# A minibinder against a Tanacetum cinerariifolium RNA-directed DNA polymerase

The surface this binder covers combines a β-strand open to backbone pairing, nonpolar side chains on nearby helices, and a stretch near the C-terminus. It belongs to a eukaryotic RNA-directed DNA polymerase from Tanacetum cinerariifolium, and the sequence may represent a single domain. Every structure and binding outcome here is computed, not measured.

Target sequence: MRRVLWDYILILIGRWNGEVIVMGDYNEVRSNDEKRGTCFNATSASAFNQFISSSGLVDIKMEGYTFTWSHPSAEKMSKLDRFLVTDGILTIFPSITAKCLDRYLSDHRPILLHEVKVDFGPTPFRVMSLMIFDEDVQYYDYVDDATFSMRC

Starting binder, 94 residues: EEEEEKEEAKELLKAALRIALQLLLLSPDFRFAVVFIDRDDDDDDDDDDGGTIHIEIAFFNKEDGRIMTMTIEVTRNGDDIVAVLRVERERRRQ

The binder's first strand pairs with the target's backbone from Glu19 to Asp25, and its helix lies against target Ile21, Met23, Ile92 and Phe93. Each variant is built on, and compared with, the best design so far, called the working design. All mutations are in the binder.

## 1. Ala83 to Ile

Ile at position 83, in the fourth strand, is predicted to be tolerated, with no clear gain. Alanine only grazes target Met128, and isoleucine, in a shifted pose, only grazes Ser129 and Leu130. The extra bulk apparently finds no pocket to fill, and the starting design stays.

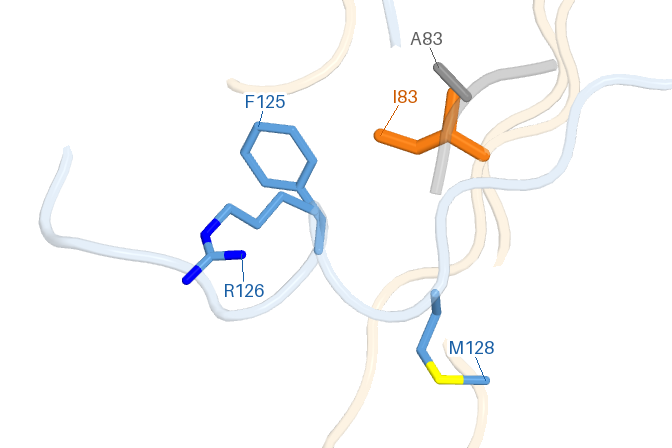
Ala83 to Ile near target Phe125, Arg126 and Met128, with the old side chain gray, the new one orange and target residues blue. The close-ups each come from a single predicted structure, whose polar contacts are dashed; only those that persist from model to model count as bonds in the text.

## 2. Phe32 to Gln

With Gln at position 32, the design is predicted to bind far worse. Phe32, in the first strand, rests against target Leu5, Ile9, Val22 and Tyr26, whereas the variant yields no reliable pose. A polar amide is probably a poor match for this greasy patch, and the mutation is dropped.

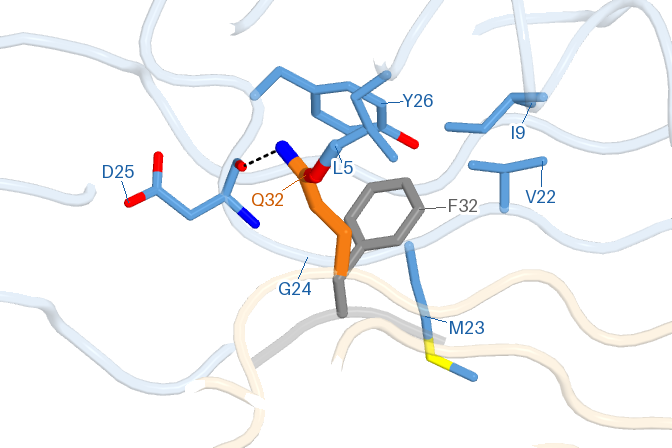
Phe32 to Gln, shown with target Leu5, Ile9, Val22 and Tyr26.

## 3. Leu17 to Val

Predicted affinity is much higher when Leu17 in the helix becomes Val. Leucine touches target Ile21 and Phe93, while valine touches only Phe93. The pose shifts: binder Arg18 now lies against Phe93 and takes over from Lys14 the salt bridge to target Glu115, and Lys14 replaces Lys10 against target Ile92.

The shorter side chain may let the helix settle into a better position. This variant becomes the working design.

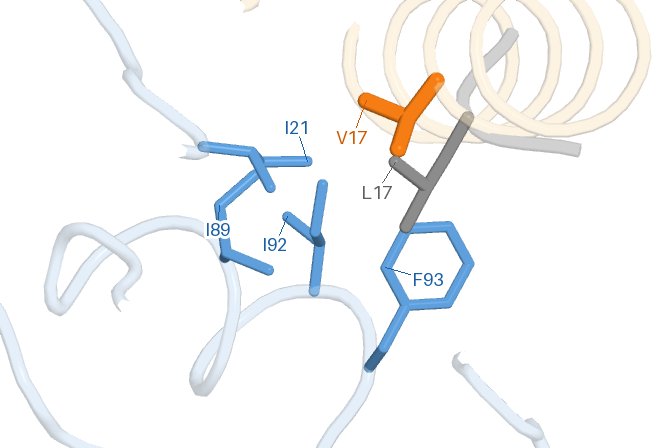
Leu17 to Val among target Ile21, Ile89, Ile92 and Phe93.

## 4. Leu85 to Ile

Exchanging Leu85 for Ile in the fourth strand is predicted to be harmless but no better. Leucine has no consistent target contact in the working design, and isoleucine just brushes target Met128 and Ile132. As the pose moves, some contacts form and others break, perhaps cancelling out. Leu85 stays.

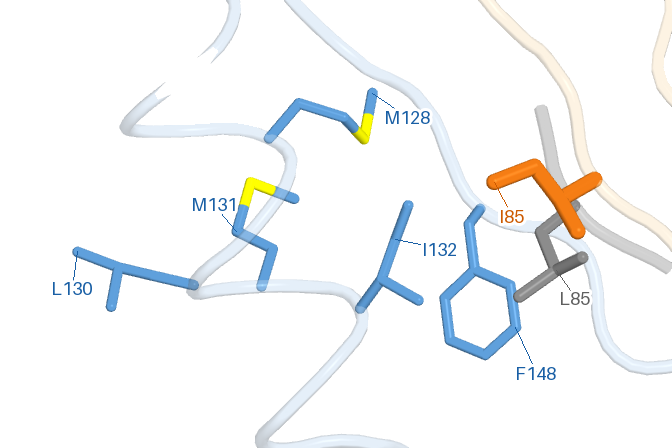
Leu85 to Ile beside target Met128, Leu130, Met131 and Ile132.

## 5. Arg66 to Gln

The modelled interface is about as good with Gln in place of Arg66. Neither side chain holds a steady contact with the target from this loop, so the charge seems to matter little. The pose shifts and binder Arg86 loses its salt bridge to target Asp134, at no evident cost. The mutation is not kept.

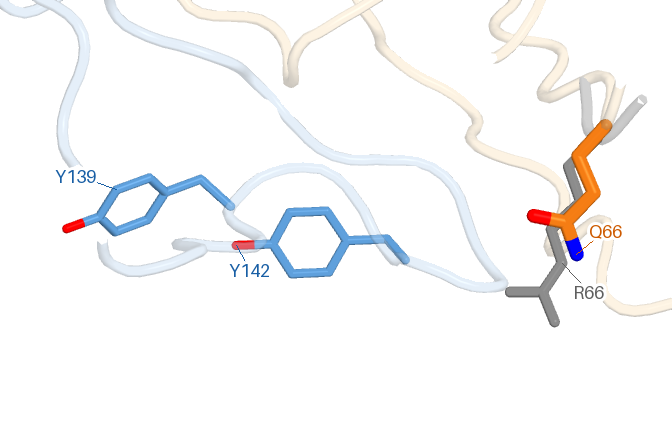
Arg66 to Gln, with target Tyr139 and Tyr142.

## 6. Lys14 to Trp

Trp at helix position 14 leaves predicted affinity essentially unchanged. Lysine lies against target Ile92 and Phe93, while the broad indole ring spreads across Phe93, Ile96, Leu113, His114, Glu115, Val118 and Phe120.

However, the pose shifts, binder Val17 and Arg18 leave Phe93, and Arg18 loses its salt bridge to Glu115. The new packing may simply replace what it displaces, so Lys14 remains.

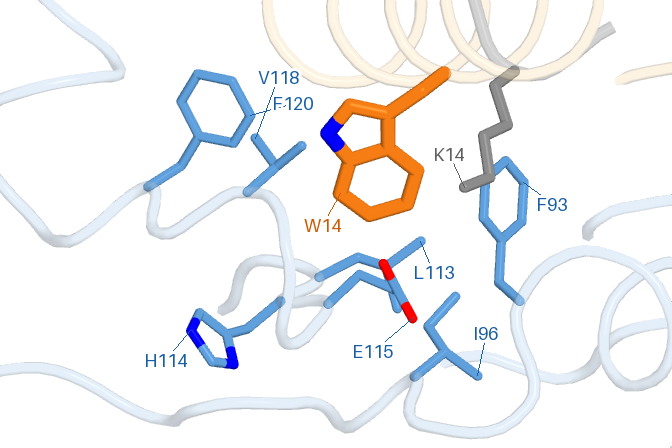
Lys14 to Trp against target Phe93, Ile96, Leu113, Glu115 and Phe120.

## 7. Val17 to Pro

Replacing Val17 with Pro is predicted to be highly damaging. The residue trades target Phe93 for Ile21, and in the altered pose binder Lys14 leaves target Ile92 and Arg18 leaves Phe93. Proline cannot donate a backbone hydrogen bond and probably distorts the helix, so smallness alone is not enough here. Val17 is retained.

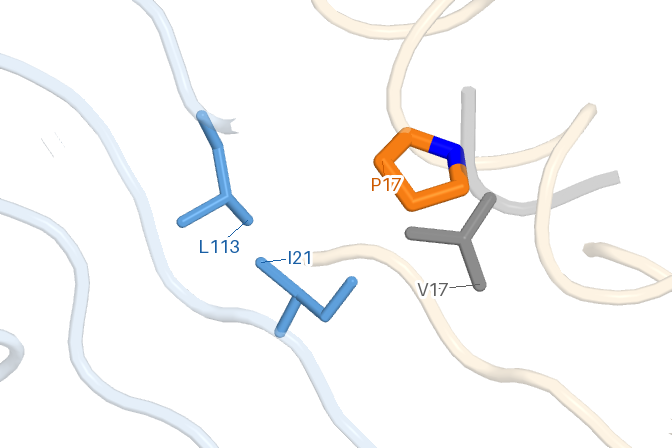
Val17 to Pro near target Ile21 and Leu113, with the old binder overlaid on the new pose.

## 8. Phe32 to Leu

The modelled interface improves when Phe32 becomes Leu. Phenylalanine contacts target Leu5, Ile9, Val22, Met23, Gly24 and Tyr26, while leucine covers a smaller area at Gly24, Asp25 and Tyr26. The pose adjusts, and binder Val35 gains contact with target Ile21.

Unlike glutamine, leucine keeps the position nonpolar, and its smaller size may let the paired strands fit more comfortably. Leu32 joins the working design.

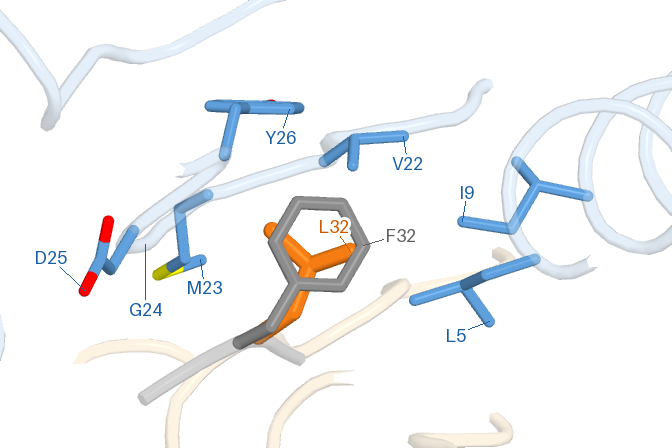
Phe32 to Leu, shown with target Leu5, Ile9 and Val22 through Tyr26.

## 9. Asp38 to Arg and Asp79 to Arg

Together, Asp38 to Arg and Asp79 to Arg are predicted to be advantageous. Position 38, in the first strand, lies against target Trp16 before and after, and binder Glu56 now meets that ring too. In its loop, Asp79 only skims target Pro124, whereas Arg79 makes a backbone hydrogen bond with target Arg126, despite their like charges.

Arginine can stack favorably on tryptophan, and the backbone bond may also help, but neither mutation can be credited alone. Both are carried forward.

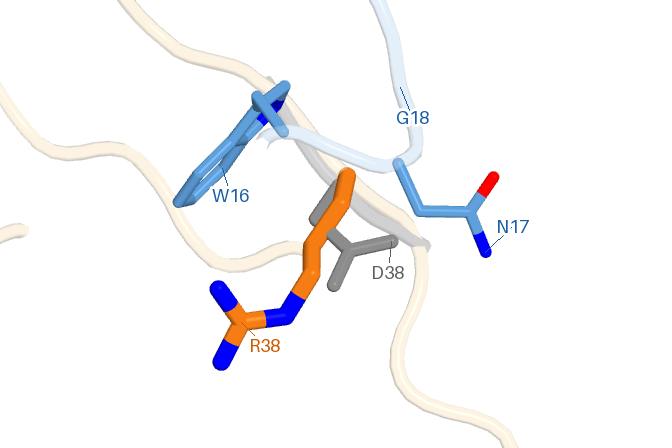
Asp38 to Arg beside target Trp16, Asn17 and Gly18.

## 10. Ile37 to Lys

The modelled interface deteriorates sharply with Lys at position 37 of the first strand. Ile37 hydrogen-bonds through its backbone to target Trp16 and Glu19, and its side chain rests on Glu19 and Ile21. Lysine loses all of this and merely grazes Asn17.

Further along the shifted strand, binder Leu32 and Val34 lose target Val22 and Ile9, respectively. A β-branched, nonpolar residue seems to hold this end of the pairing in place, and Ile37 stays.

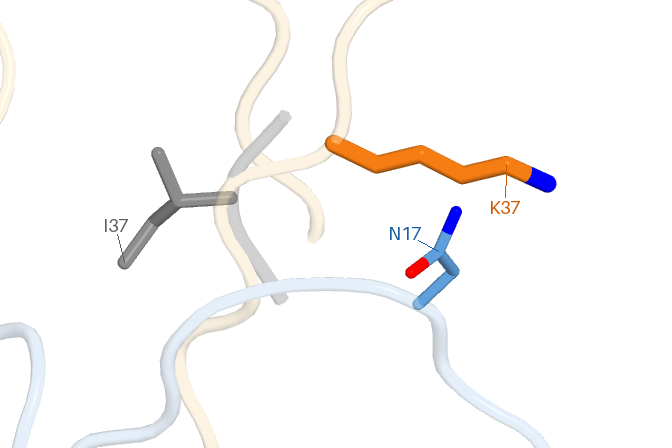
Ile37 to Lys near target Asn17, with the old binder superimposed on the new pose.

## 11. Leu85 to His

His at position 85 is predicted to bind about as well as Leu. Leucine now lightly touches target Phe133, and histidine makes no lasting contact. The pose shifts, parting binder Asp80 from target Met128 and binder Ile81 from target Phe125. As with isoleucine, the position appears peripheral, and the working design is unchanged.

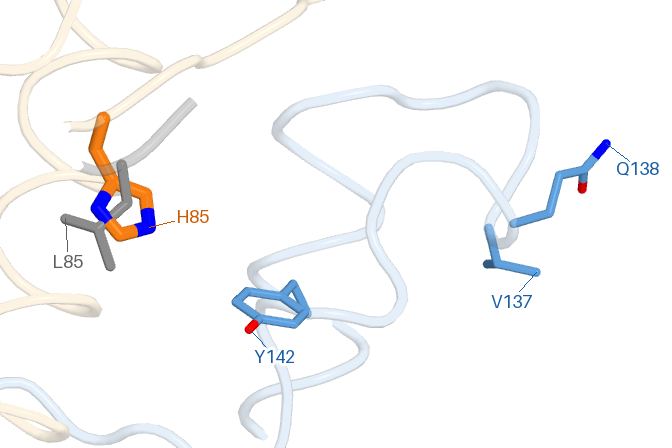
Leu85 to His, with target Val137, Gln138 and Tyr142.

## 12. Phe30 to Arg and Arg38 to Lys

Predicted affinity is lower when Phe30 becomes Arg and Arg38 becomes Lys. Loop residue Phe30 lies against target Arg151, while its replacement meets His108 instead. Lys38 still touches target Trp16. In the new pose, binder Arg31 loses a hydrogen bond to the backbone of target Asp25, and binder Phe36 leaves target Ile13.

Repulsion from Arg151 or poorer stacking on Trp16 could be responsible, but this variant cannot separate them. Neither mutation is kept.

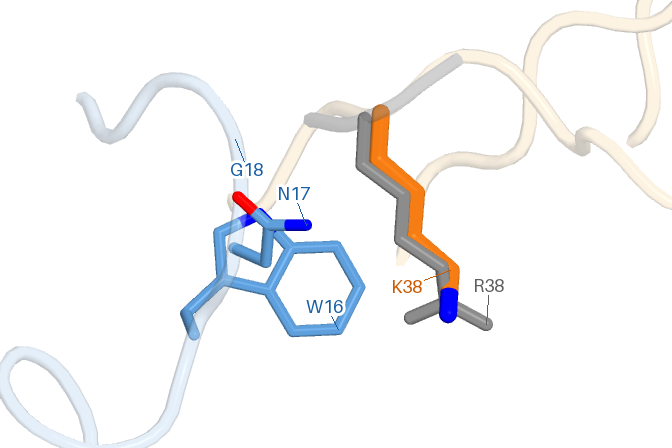
Arg38 to Lys beside target Trp16, Asn17 and Gly18.

## 13. Ile19 to Thr

Changing Ile19 to Thr in the helix is predicted to make little difference. Both residues contact target Val127. Threonine is also β-branched and keeps a methyl group, which may be enough for this contact. With nothing gained, Ile19 remains.

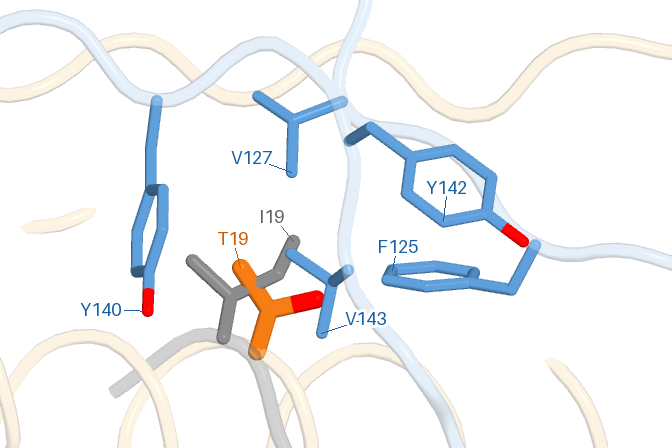
Ile19 to Thr near target Phe125, Val127, Tyr140 and Tyr142.

## 14. Arg79 to Lys

Lys in place of Arg79 is predicted to be tolerated, without benefit. The backbone hydrogen bond to target Arg126 disappears, as does the close approach of like charges, leaving lysine with no stable contact. These effects may offset each other, or both may be minor. Arg79 is retained.

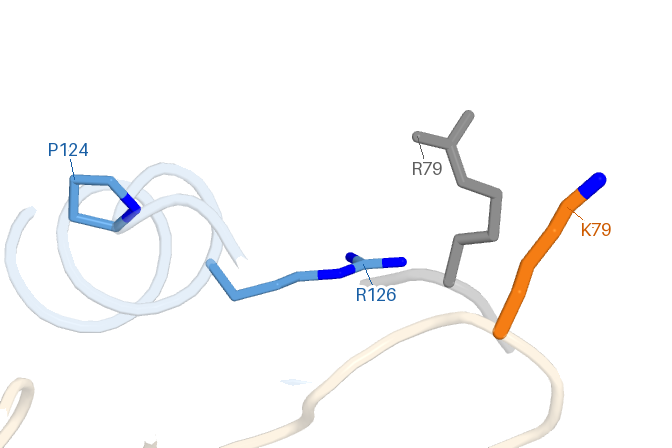
Arg79 to Lys, with target Pro124 and Arg126.

## 15. Leu21 to Ser

Ser at helix position 21 is predicted to be very harmful. Leucine sits against target Phe148, whereas serine makes only glancing contact with target Met23, Phe83 and Leu113. The pose shifts, binder Lys14 leaves target Ile92, and binder Arg18 loses both Phe93 and the Glu115 salt bridge.

A small polar residue probably cannot anchor the helix on this nonpolar surface, and the mutation is discarded.

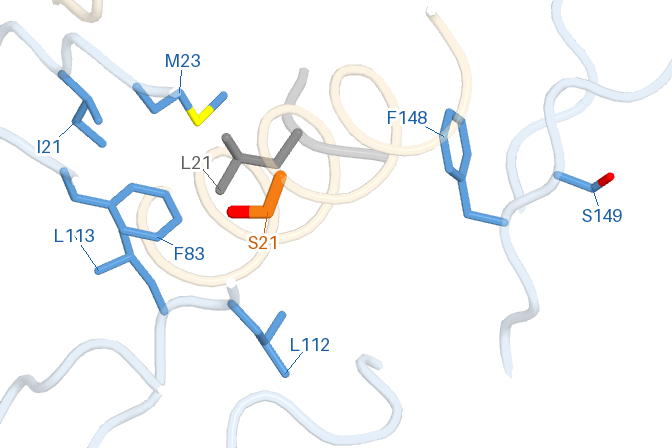
Leu21 to Ser among target Ile21, Met23, Phe83, Leu113 and Phe148.

## The resulting design

The best design is variant 9, which carries Leu17 to Val, Phe32 to Leu, Asp38 to Arg and Asp79 to Arg. It is predicted to bind far better than the starting design, and its interface is modelled with confidence.

Final sequence: EEEEEKEEAKELLKAAVRIALQLLLLSPDFRLAVVFIRRDDDDDDDDDDGGTIHIEIAFFNKEDGRIMTMTIEVTRNGRDIVAVLRVERERRRQ

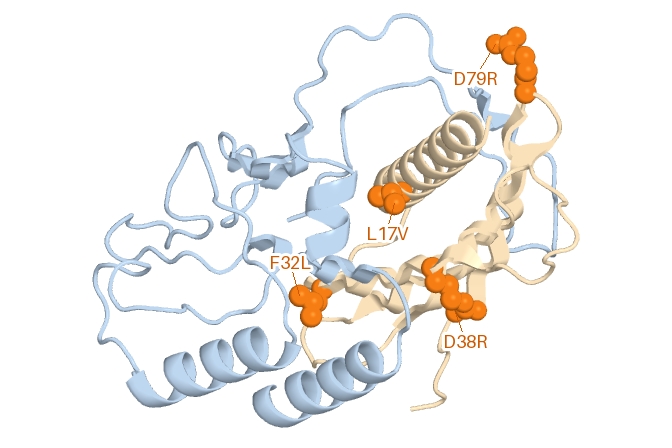
The whole final complex, with the target pale blue, the binder pale orange and the side chains that differ from the start as orange spheres.

## What the predictions favor

The predictions favor a binder strand that pairs with the target's backbone, through Arg31, Ala33, Val35 and Ile37, and presents nonpolar side chains. Binder Leu32, Val34 and Phe36 cover the patch around target Ile9, Leu12, Val22 and Tyr26. Position 32 fares best with leucine, and position 37 prefers isoleucine to lysine.

On the binder helix, the models favor compact valine at 17 against target Phe93 and leucine at 21 against target Phe148, with Arg18 reaching target Glu115 and Asp144. Arginines at binder positions 38 and 79 are supported as a pair, though 79 also accepts lysine. Phe30 and Arg38 are best kept, since changing them together lowers predicted affinity. The substitutions tried at binder positions 14, 19, 66, 83 and 85 make little difference.

The changes to avoid are proline at 17 and polar or charged residues at the nonpolar anchors 21, 32 and 37. Added bulk is no guarantee of a better model: tryptophan at 14 touches more of the target without gain, while slightly smaller nonpolar residues at 17 and 32 raise predicted affinity.